Side-chain swaps in a nanobody against a Rickettsia TfoX/Sxy family protein

The site on this Rickettsia TfoX/Sxy family protein posed a problem of mixed chemistry. Its largely helical surface placed aromatic and aliphatic side chains beside acidic and basic ones, so a binder had to cover nonpolar groups while accommodating nearby charges. Nothing was measured in the laboratory: both the structures and the effect of each swap were computed.

Target sequence: MFGGYGIYKGGVMIGIIKSNELYFKSDLSTYEYFQSFGSEPFVYQSKGKLVTLSYWKVLSEIMEDQELLGKWFKLALNAAINSQKKK

Starting nanobody (VHH): QVQLVESGGGLVQAGGSLRLSCAASGSISSFHLLGWYRQAPGKQRELVAVILNGPRTRYADSVEGRSTISSDNAKNTVYLQLSSLKPEDTAVYYCNARAIEDGYDARIISYWGQGTQVTVSS

Co-folded model of the target and the binder:
């Protein structure tokens, strides 16, 4: 258990809230973009080892930019959907 | 389709300075992330500096205080000023432009230049 709250849309987990921080789902096509923006991935400890999840912190400057925040949300939704559609 | 062409690299002595330029074939005003990356032999490509969401900038720790990224939208050009250069700054420097294509299937659109070699001699 990663110790936070999942955020869902249409039955897919698109984000995490922990310690008043919001994280959005990433995939192989988006993670480098979030990383280059200066974000960091969600990390939690399991059995004494660090586990990195494919969810990236939504920075305060993104929270303040309604247009860009909406685009990050859409990227997260698509990443979450695509992760469920692996066949 | 946007093409990015880097220039301004070369051989420079330690302690010297260089200004790298990245000319774009189209408008750069639509990109949410404009930046410079570098790759030394045998290493992974790494961030050097980016312009984020307008006037904000971020720098890698290794170049903070020694570099300045800027852009000129009228000339569709991104610049990287490097100073106090060290041998460990030797790498191929790449220009990058990214935007989010808005729509039903939002995705990252990313363009890379071919790179310009910077060599810093001791």
């Amino acid at each position: 258990m990663f110790g936070g709250y999942g955020i869902y849309k249409g039955g897919v987990m698109i984000g995490i809230i922990k310690s008043n921080e919001l994280y959005f789902k990433s995939d192989l096509s988006t993670y480098e973009y979030f990383q280059s923006f200066g974000s960091e991935p969600f990390v939690y400890q399991s059995k004494g080892k660090l586990v990195t999840l494919s969810y990236w912190k939504v920075l305060s400057e993104i929270m303040e930019d309604q247009e860009l925040l909406g685009k990050w949300f859409k990227l997260a939704l698509n990443a979450a959907i695509n992760s469920q559609k692996k066949k | 389709q946007v093409q990015l062409v880097e220039s301004g690299g070369g051989l420079v002595q330690a302690g010297g300075s260089l200004r790298l330029s990245c000319a774009a074939s189209g408008s750069i005003s639509s990109f949410h992330l404009l930046g410079w990356y570098r790759q030394a032999p045998g290493k992974q490509r790494e961030l050097v500096a980016v312009i984020l969401n307008g006037p904000r900038t971020r720098y890698a720790d290794s170049v903070e205080g020694r570099s300045t990224i800027s852009s000129d939208n009228a000339k569709n050009t991104v610049y990287l000023q490097l100073s106090s250069l060290k041998p460990e700054d030797t790498a191929v420097y790449y220009c990058n432009a990214r935007a989010i294509e808005d729509g039903y299937d939002a995705r990252i659109i990313s363009y890379w230049g071919q790179g310009t070699q910077v060599t810093v001699s001791s």

Residues were numbered sequentially along each chain, without an antibody numbering scheme. All swaps were in the binder. Each mutant was made from, and compared with, the working design, meaning the best design up to that point, initially the starting nanobody.

1. H32N replaced a CDR1 histidine that lay against target L68. The mutant was expected to bind far more weakly than the working design, and was set aside. It could not be placed reliably on the target. Asparagine is smaller and lacks a ring, so it may have covered the leucine poorly.

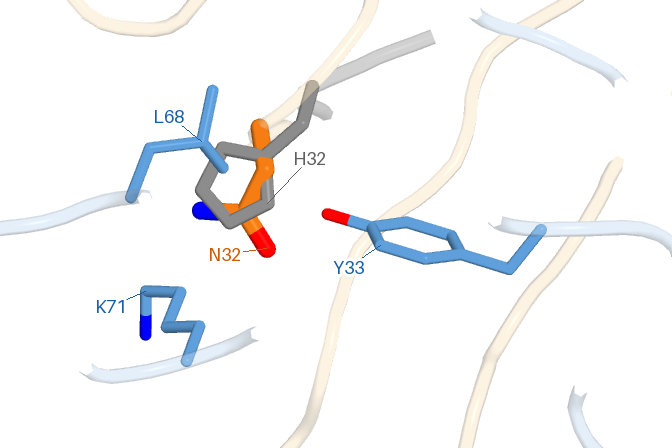
H32N near target Y33, L68 and K71, with the old side chain in gray, the new one in orange and target residues in blue. The close-ups each come from a single predicted structure, whose polar contacts are dashed; the text counts only contacts that most of the models share.

2. In R56L+D105G+A106P, CDR2 R56 had touched target E61 and formed a salt bridge with target E64. In CDR3, D105 had grazed target N78, while A106 had met target K74 and made a backbone hydrogen bond to N78. The predicted effect on binding was a large reduction, and the swaps were dropped. No dependable complex emerged. Leucine cannot form a salt bridge, glycine loosens a loop and proline lacks a backbone NH, but these possible causes were not separated.

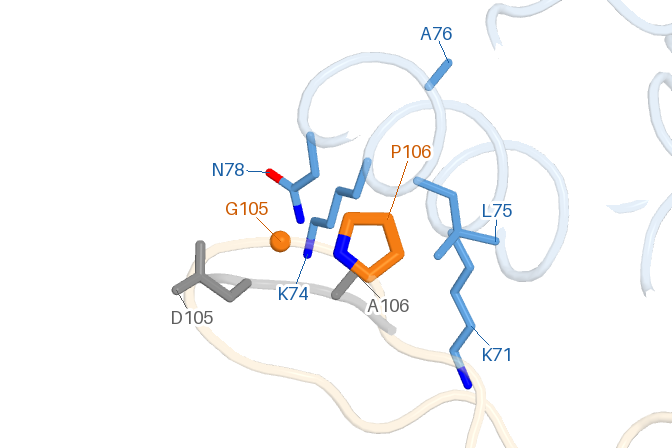
A106P and D105G near target K71, K74, L75, A76 and N78, with the mutant laid onto the earlier design's pose.

3. D105Y changed only the CDR3 aspartate that had grazed target N78. It appeared to improve predicted binding, and the mutant became the working design. The tyrosine rested against N78 and binder A106 gained contact with target L75, although binder N53 lost its hydrogen bond to target D65 and its contact with target L68. The ring's broader surface, or the removal of the negative charge, may have helped CDR3 settle against the helix.

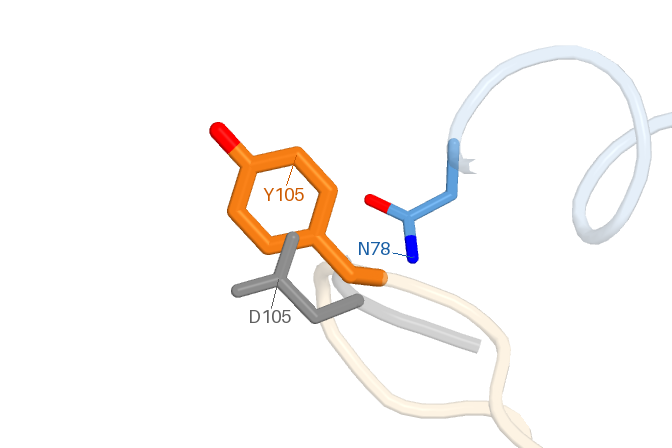
D105Y beside target N78.

4. In L52K+R98N+Y105N, CDR2 L52 had touched target F37, and CDR3 Y105 had touched target N78. CDR3 R98 had lain against target E32 and Y33, with a salt bridge to E32 and a hydrogen bond to target S36. In the model, the swaps left the binder better at binding, and all were carried forward. K52 kept the F37 contact while adding a hydrogen bond to its backbone and a salt bridge with target E61. N98 retained only Y33, N105 merely brushed N78, and framework L47 gained contact with S36. Lysine plausibly suited an aromatic residue with an acid nearby, since it carries a charge on a hydrocarbon stem, but no swap could be credited alone.

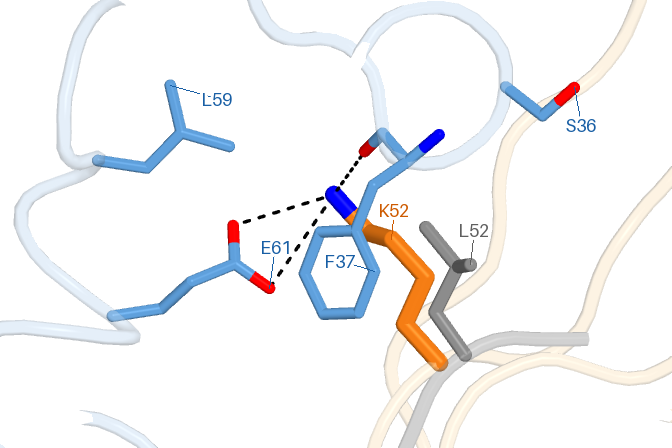
L52K near target S36, F37, L59 and E61.

5. K52R+I100S+R107Q altered the CDR2 lysine that engaged target F37 and E61, the CDR3 isoleucine that covered target Y33, K71 and L75, and a CDR3 arginine at the fringe of L75. The mutant seemed, by prediction, to bind much less strongly, and was discarded. Its position on the target was uncertain. Serine would leave much of the isoleucine's nonpolar patch uncovered, a reasonable explanation, though the other swaps may have contributed.

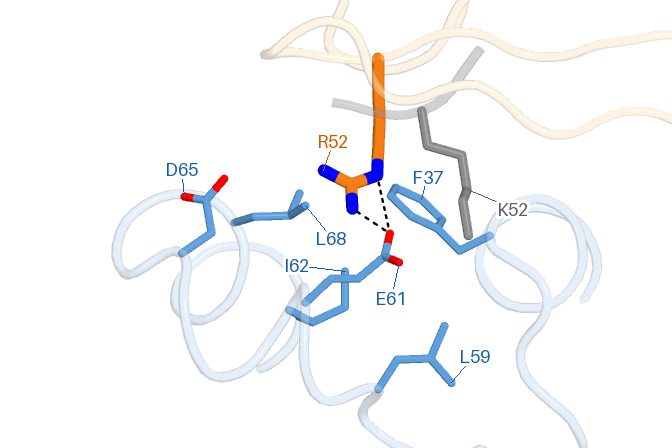
K52R near target F37, L59, E61, I62, D65 and L68.

6. L33N replaced the CDR1 leucine that sat against target Y33, S36 and F37. Binding was expected to be far weaker than the working design's, so leucine stayed. The asparagine hydrogen-bonded to S36 and still touched F37, but lost target Y33. Binder Y37, L47 and R58 also lost their interactions with S36. The new hydrogen bond apparently could not compensate for putting a polar amide against aromatic rings and disturbing the neighbors.

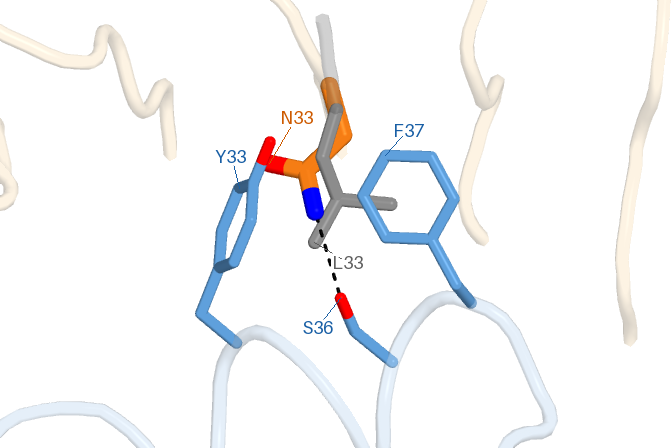
L33N near target Y33, S36 and F37.

7. D102Y replaced a CDR3 aspartate that touched target K71 and formed a salt bridge with target K74. The computed effect on binding was a reduction, and the swap was not kept. The tyrosine lay against both lysines, but the salt bridge was gone. This basic patch probably favored a complementary charge over a larger neutral surface.

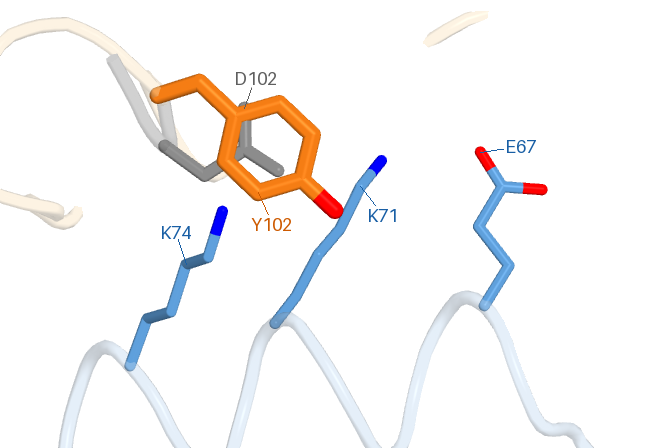
D102Y near target E67, K71 and K74.

8. I108M changed the CDR3 isoleucine that nestled against target T30, Y33 and L75. It appeared to impair predicted binding severely, and was rejected. Methionine kept Y33 and reached target W72, but gave up T30 and L75. Elsewhere, binder L33 lost target F37, and binder D102 lost its salt bridge with target K74. Nonpolar character was evidently not enough, and the longer, unbranched chain may have shifted the binder's seating.

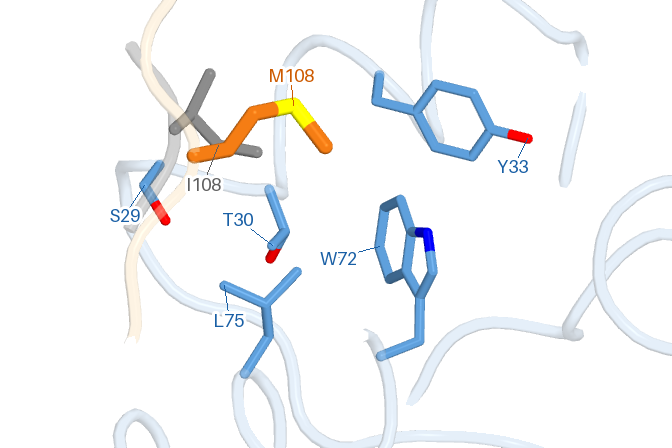
I108M near target S29, T30, Y33, W72 and L75.

9. In L33G+R58K+I108T, binder L33 had covered target Y33, S36 and F37, and I108 had covered target T30, Y33 and L75. CDR2 R58 had touched target G38 and hydrogen-bonded to the backbone of S36. In the model, the swaps left the binder far worse at binding, and none was retained. The complex was too uncertain to assign contacts. Glycine and threonine both removed nonpolar surface from around target Y33, a likely cost, although the lysine's share was unknown.

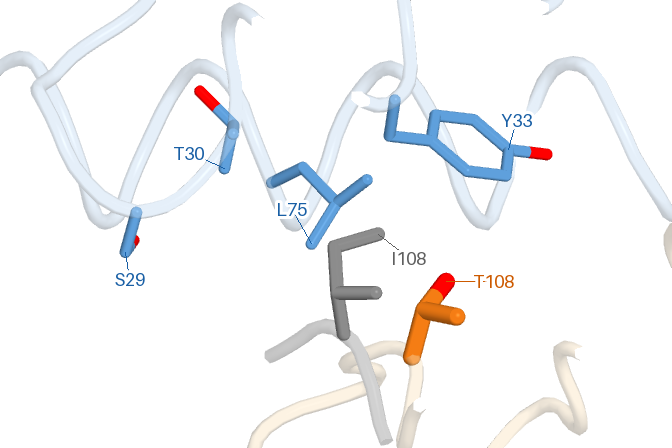
I108T near target S29, T30, Y33 and L75, with the mutant laid onto the earlier design's pose.

10. K52R+R58S+I100S changed the CDR2 lysine at target F37 and E61, the CDR2 arginine at target S36 and G38, and the CDR3 isoleucine at target Y33, K71 and L75. Predicted binding seemed much weaker, and the working design stood. No reliable arrangement of the chains was found. The mutant shared K52R+I100S with mutant 5, which cast suspicion on that pair without distinguishing its members. Serine at 58 was probably also too short to reach the target backbone.

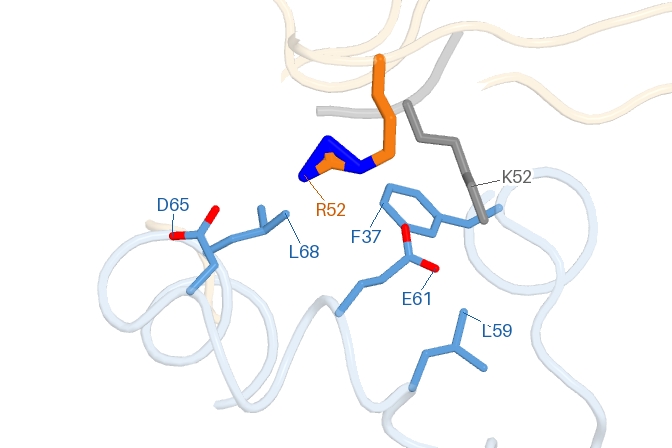
K52R near target F37, L59, E61, D65 and L68, with the mutant laid onto the earlier design's pose.

11. I108S put a small polar residue in place of the CDR3 isoleucine that touched target T30, Y33 and L75. The mutant was expected to bind far more weakly, and was not adopted. Serine kept only the Y33 contact, probably because it lacked the nonpolar bulk to span the patch.

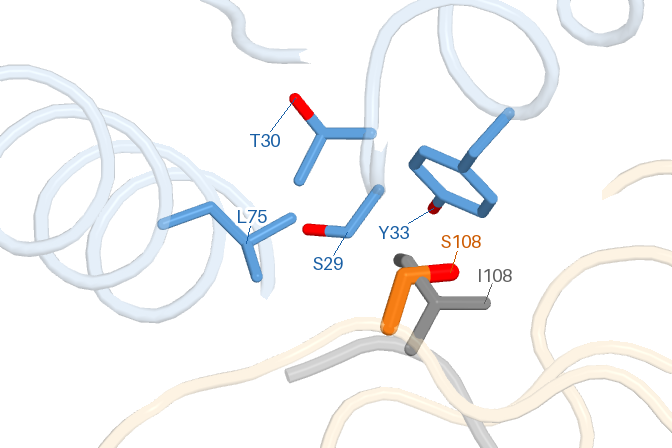
I108S near target S29, T30, Y33 and L75.

12. I108V shortened the same isoleucine, against target T30, Y33 and L75, by one carbon. The predicted effect on binding was roughly neutral, and isoleucine was retained. Valine preserved all of those contacts. Taken with the methionine and serine mutants, this suggested that the patch suited a compact, nonpolar side chain branched close to the backbone.

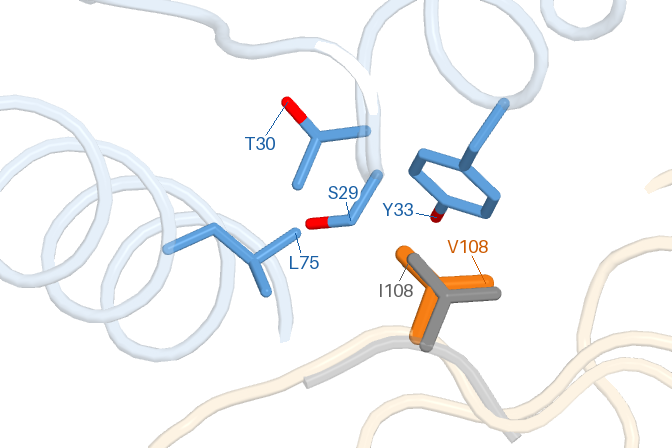
I108V near target S29, T30, Y33 and L75.

13. N98T+D102G+I108A lay wholly in CDR3. N98 had touched target Y33, D102 had met target K71 and paired with target K74, and I108 had covered target T30, Y33 and L75. The combination appeared to impair predicted binding greatly, and was abandoned. The model offered no trustworthy placement. Losing both the charge at 102 and the branched side chain at 108 fitted the earlier single swaps, while the effect of N98T remained unknown.

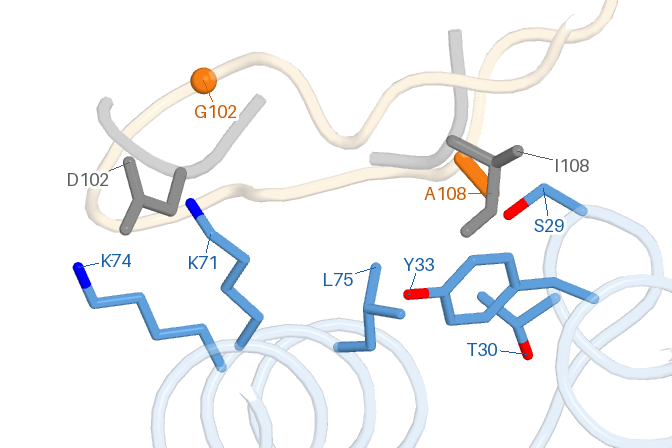
I108A and D102G near target S29, T30, Y33, K71, K74 and L75.

14. R107K exchanged a CDR3 arginine that only skimmed target L75. In the model, it left the binder about as good at binding as before, and arginine stayed. The lysine made the same marginal contact. A peripheral position and an unchanged charge probably accounted for the tolerance.

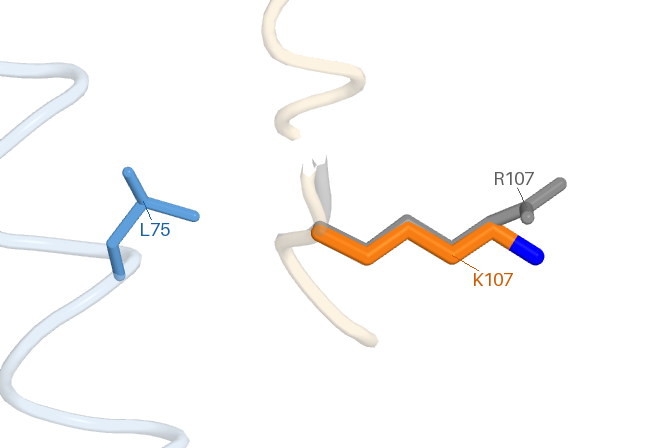
R107K beside target L75.

15. In R56F+R58H+D102N, CDR2 R56 had touched target E61, CDR2 R58 had engaged target G38 and the S36 backbone, and CDR3 D102 had engaged target K71 and K74. The mutant seemed, by prediction, to bind far less strongly, and was set aside. F56 touched target F37 and E61, H58 touched F37 and G38, and N102 hydrogen-bonded to K71. Binder K52 gained a salt bridge with target D65 and contact with target L68, but lost its hydrogen bond to the F37 backbone. Binder L33, Y37 and position 58 lost their interactions with S36, and the K74 salt bridge disappeared. These losses apparently outweighed the new contacts, though no single swap could be blamed.

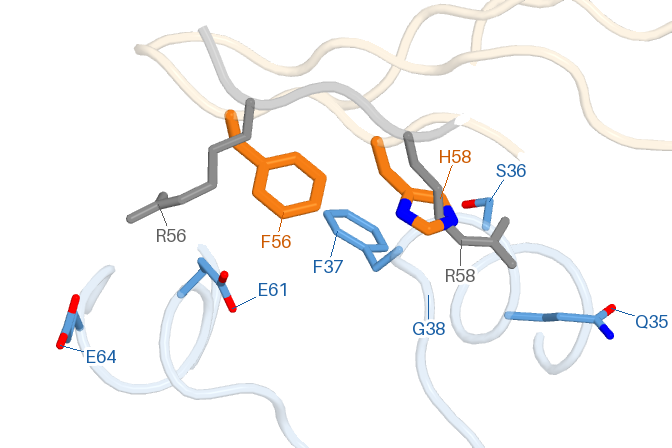
R58H and R56F near target Q35, S36, F37, G38, E61 and E64.

16. L33F enlarged the CDR1 leucine that touched target Y33, S36 and F37. Binding was expected to be weaker than the working design's, and the swap was not kept. Phenylalanine retained those partners, but binder L47 lost target S36 and binder A106 lost target L75. The ring may have been bulky enough to ease other parts of the binder away, although it cost less than asparagine had.

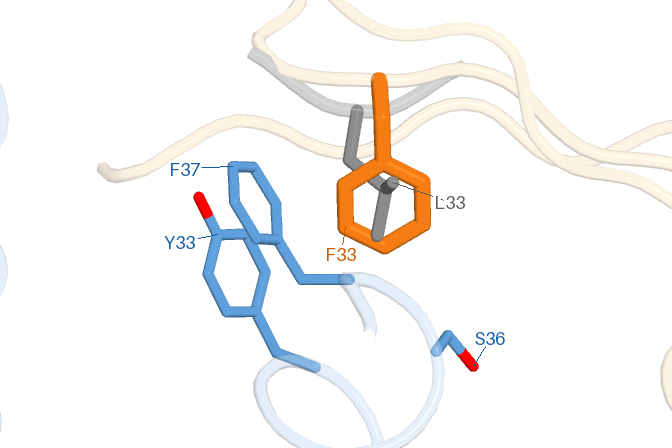
L33F near target Y33, S36 and F37.

The best design overall was mutant 4, which differed from the starting nanobody by L52K+R98N+D105N. It was predicted to bind far better than the start, with moderate confidence in the modelled interface.

Final sequence: QVQLVESGGGLVQAGGSLRLSCAASGSISSFHLLGWYRQAPGKQRELVAVIKNGPRTRYADSVEGRSTISSDNAKNTVYLQLSSLKPEDTAVYYCNANAIEDGYNARIISYWGQGTQVTVSS

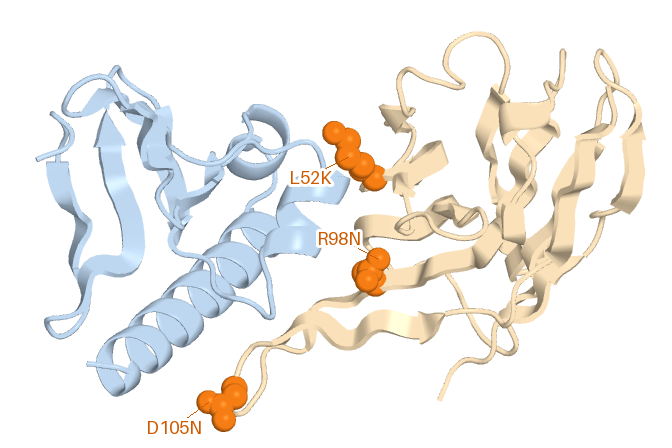
The whole final complex, with the target in pale blue, the binder in pale orange and the side chains that differ from the start as orange spheres.

The predictions favored well-fitted aliphatic side chains around target Y33, F37 and L75. Binder position 33 did best with leucine, and position 108 with isoleucine or valine. Isoleucine at 100 covered the same region, although it was changed only in combinations. Histidine at 32, against target L68, was strongly preferred to asparagine.

Around this core, the predictions favored aspartate at binder position 102, facing target K74. With less direct support, they favored lysine at 52, between target F37 and E61, and the hydrogen bonds from binder Y37 and R58 to target S36. Position 107 accepted either arginine or lysine. At 105, tyrosine improved on aspartate, and the best design carried asparagine there and at 98. The changes to avoid were polar or ill-fitting side chains at 33 and 108, loss of the charge at 102, and new contacts gained at the expense of those around target S36.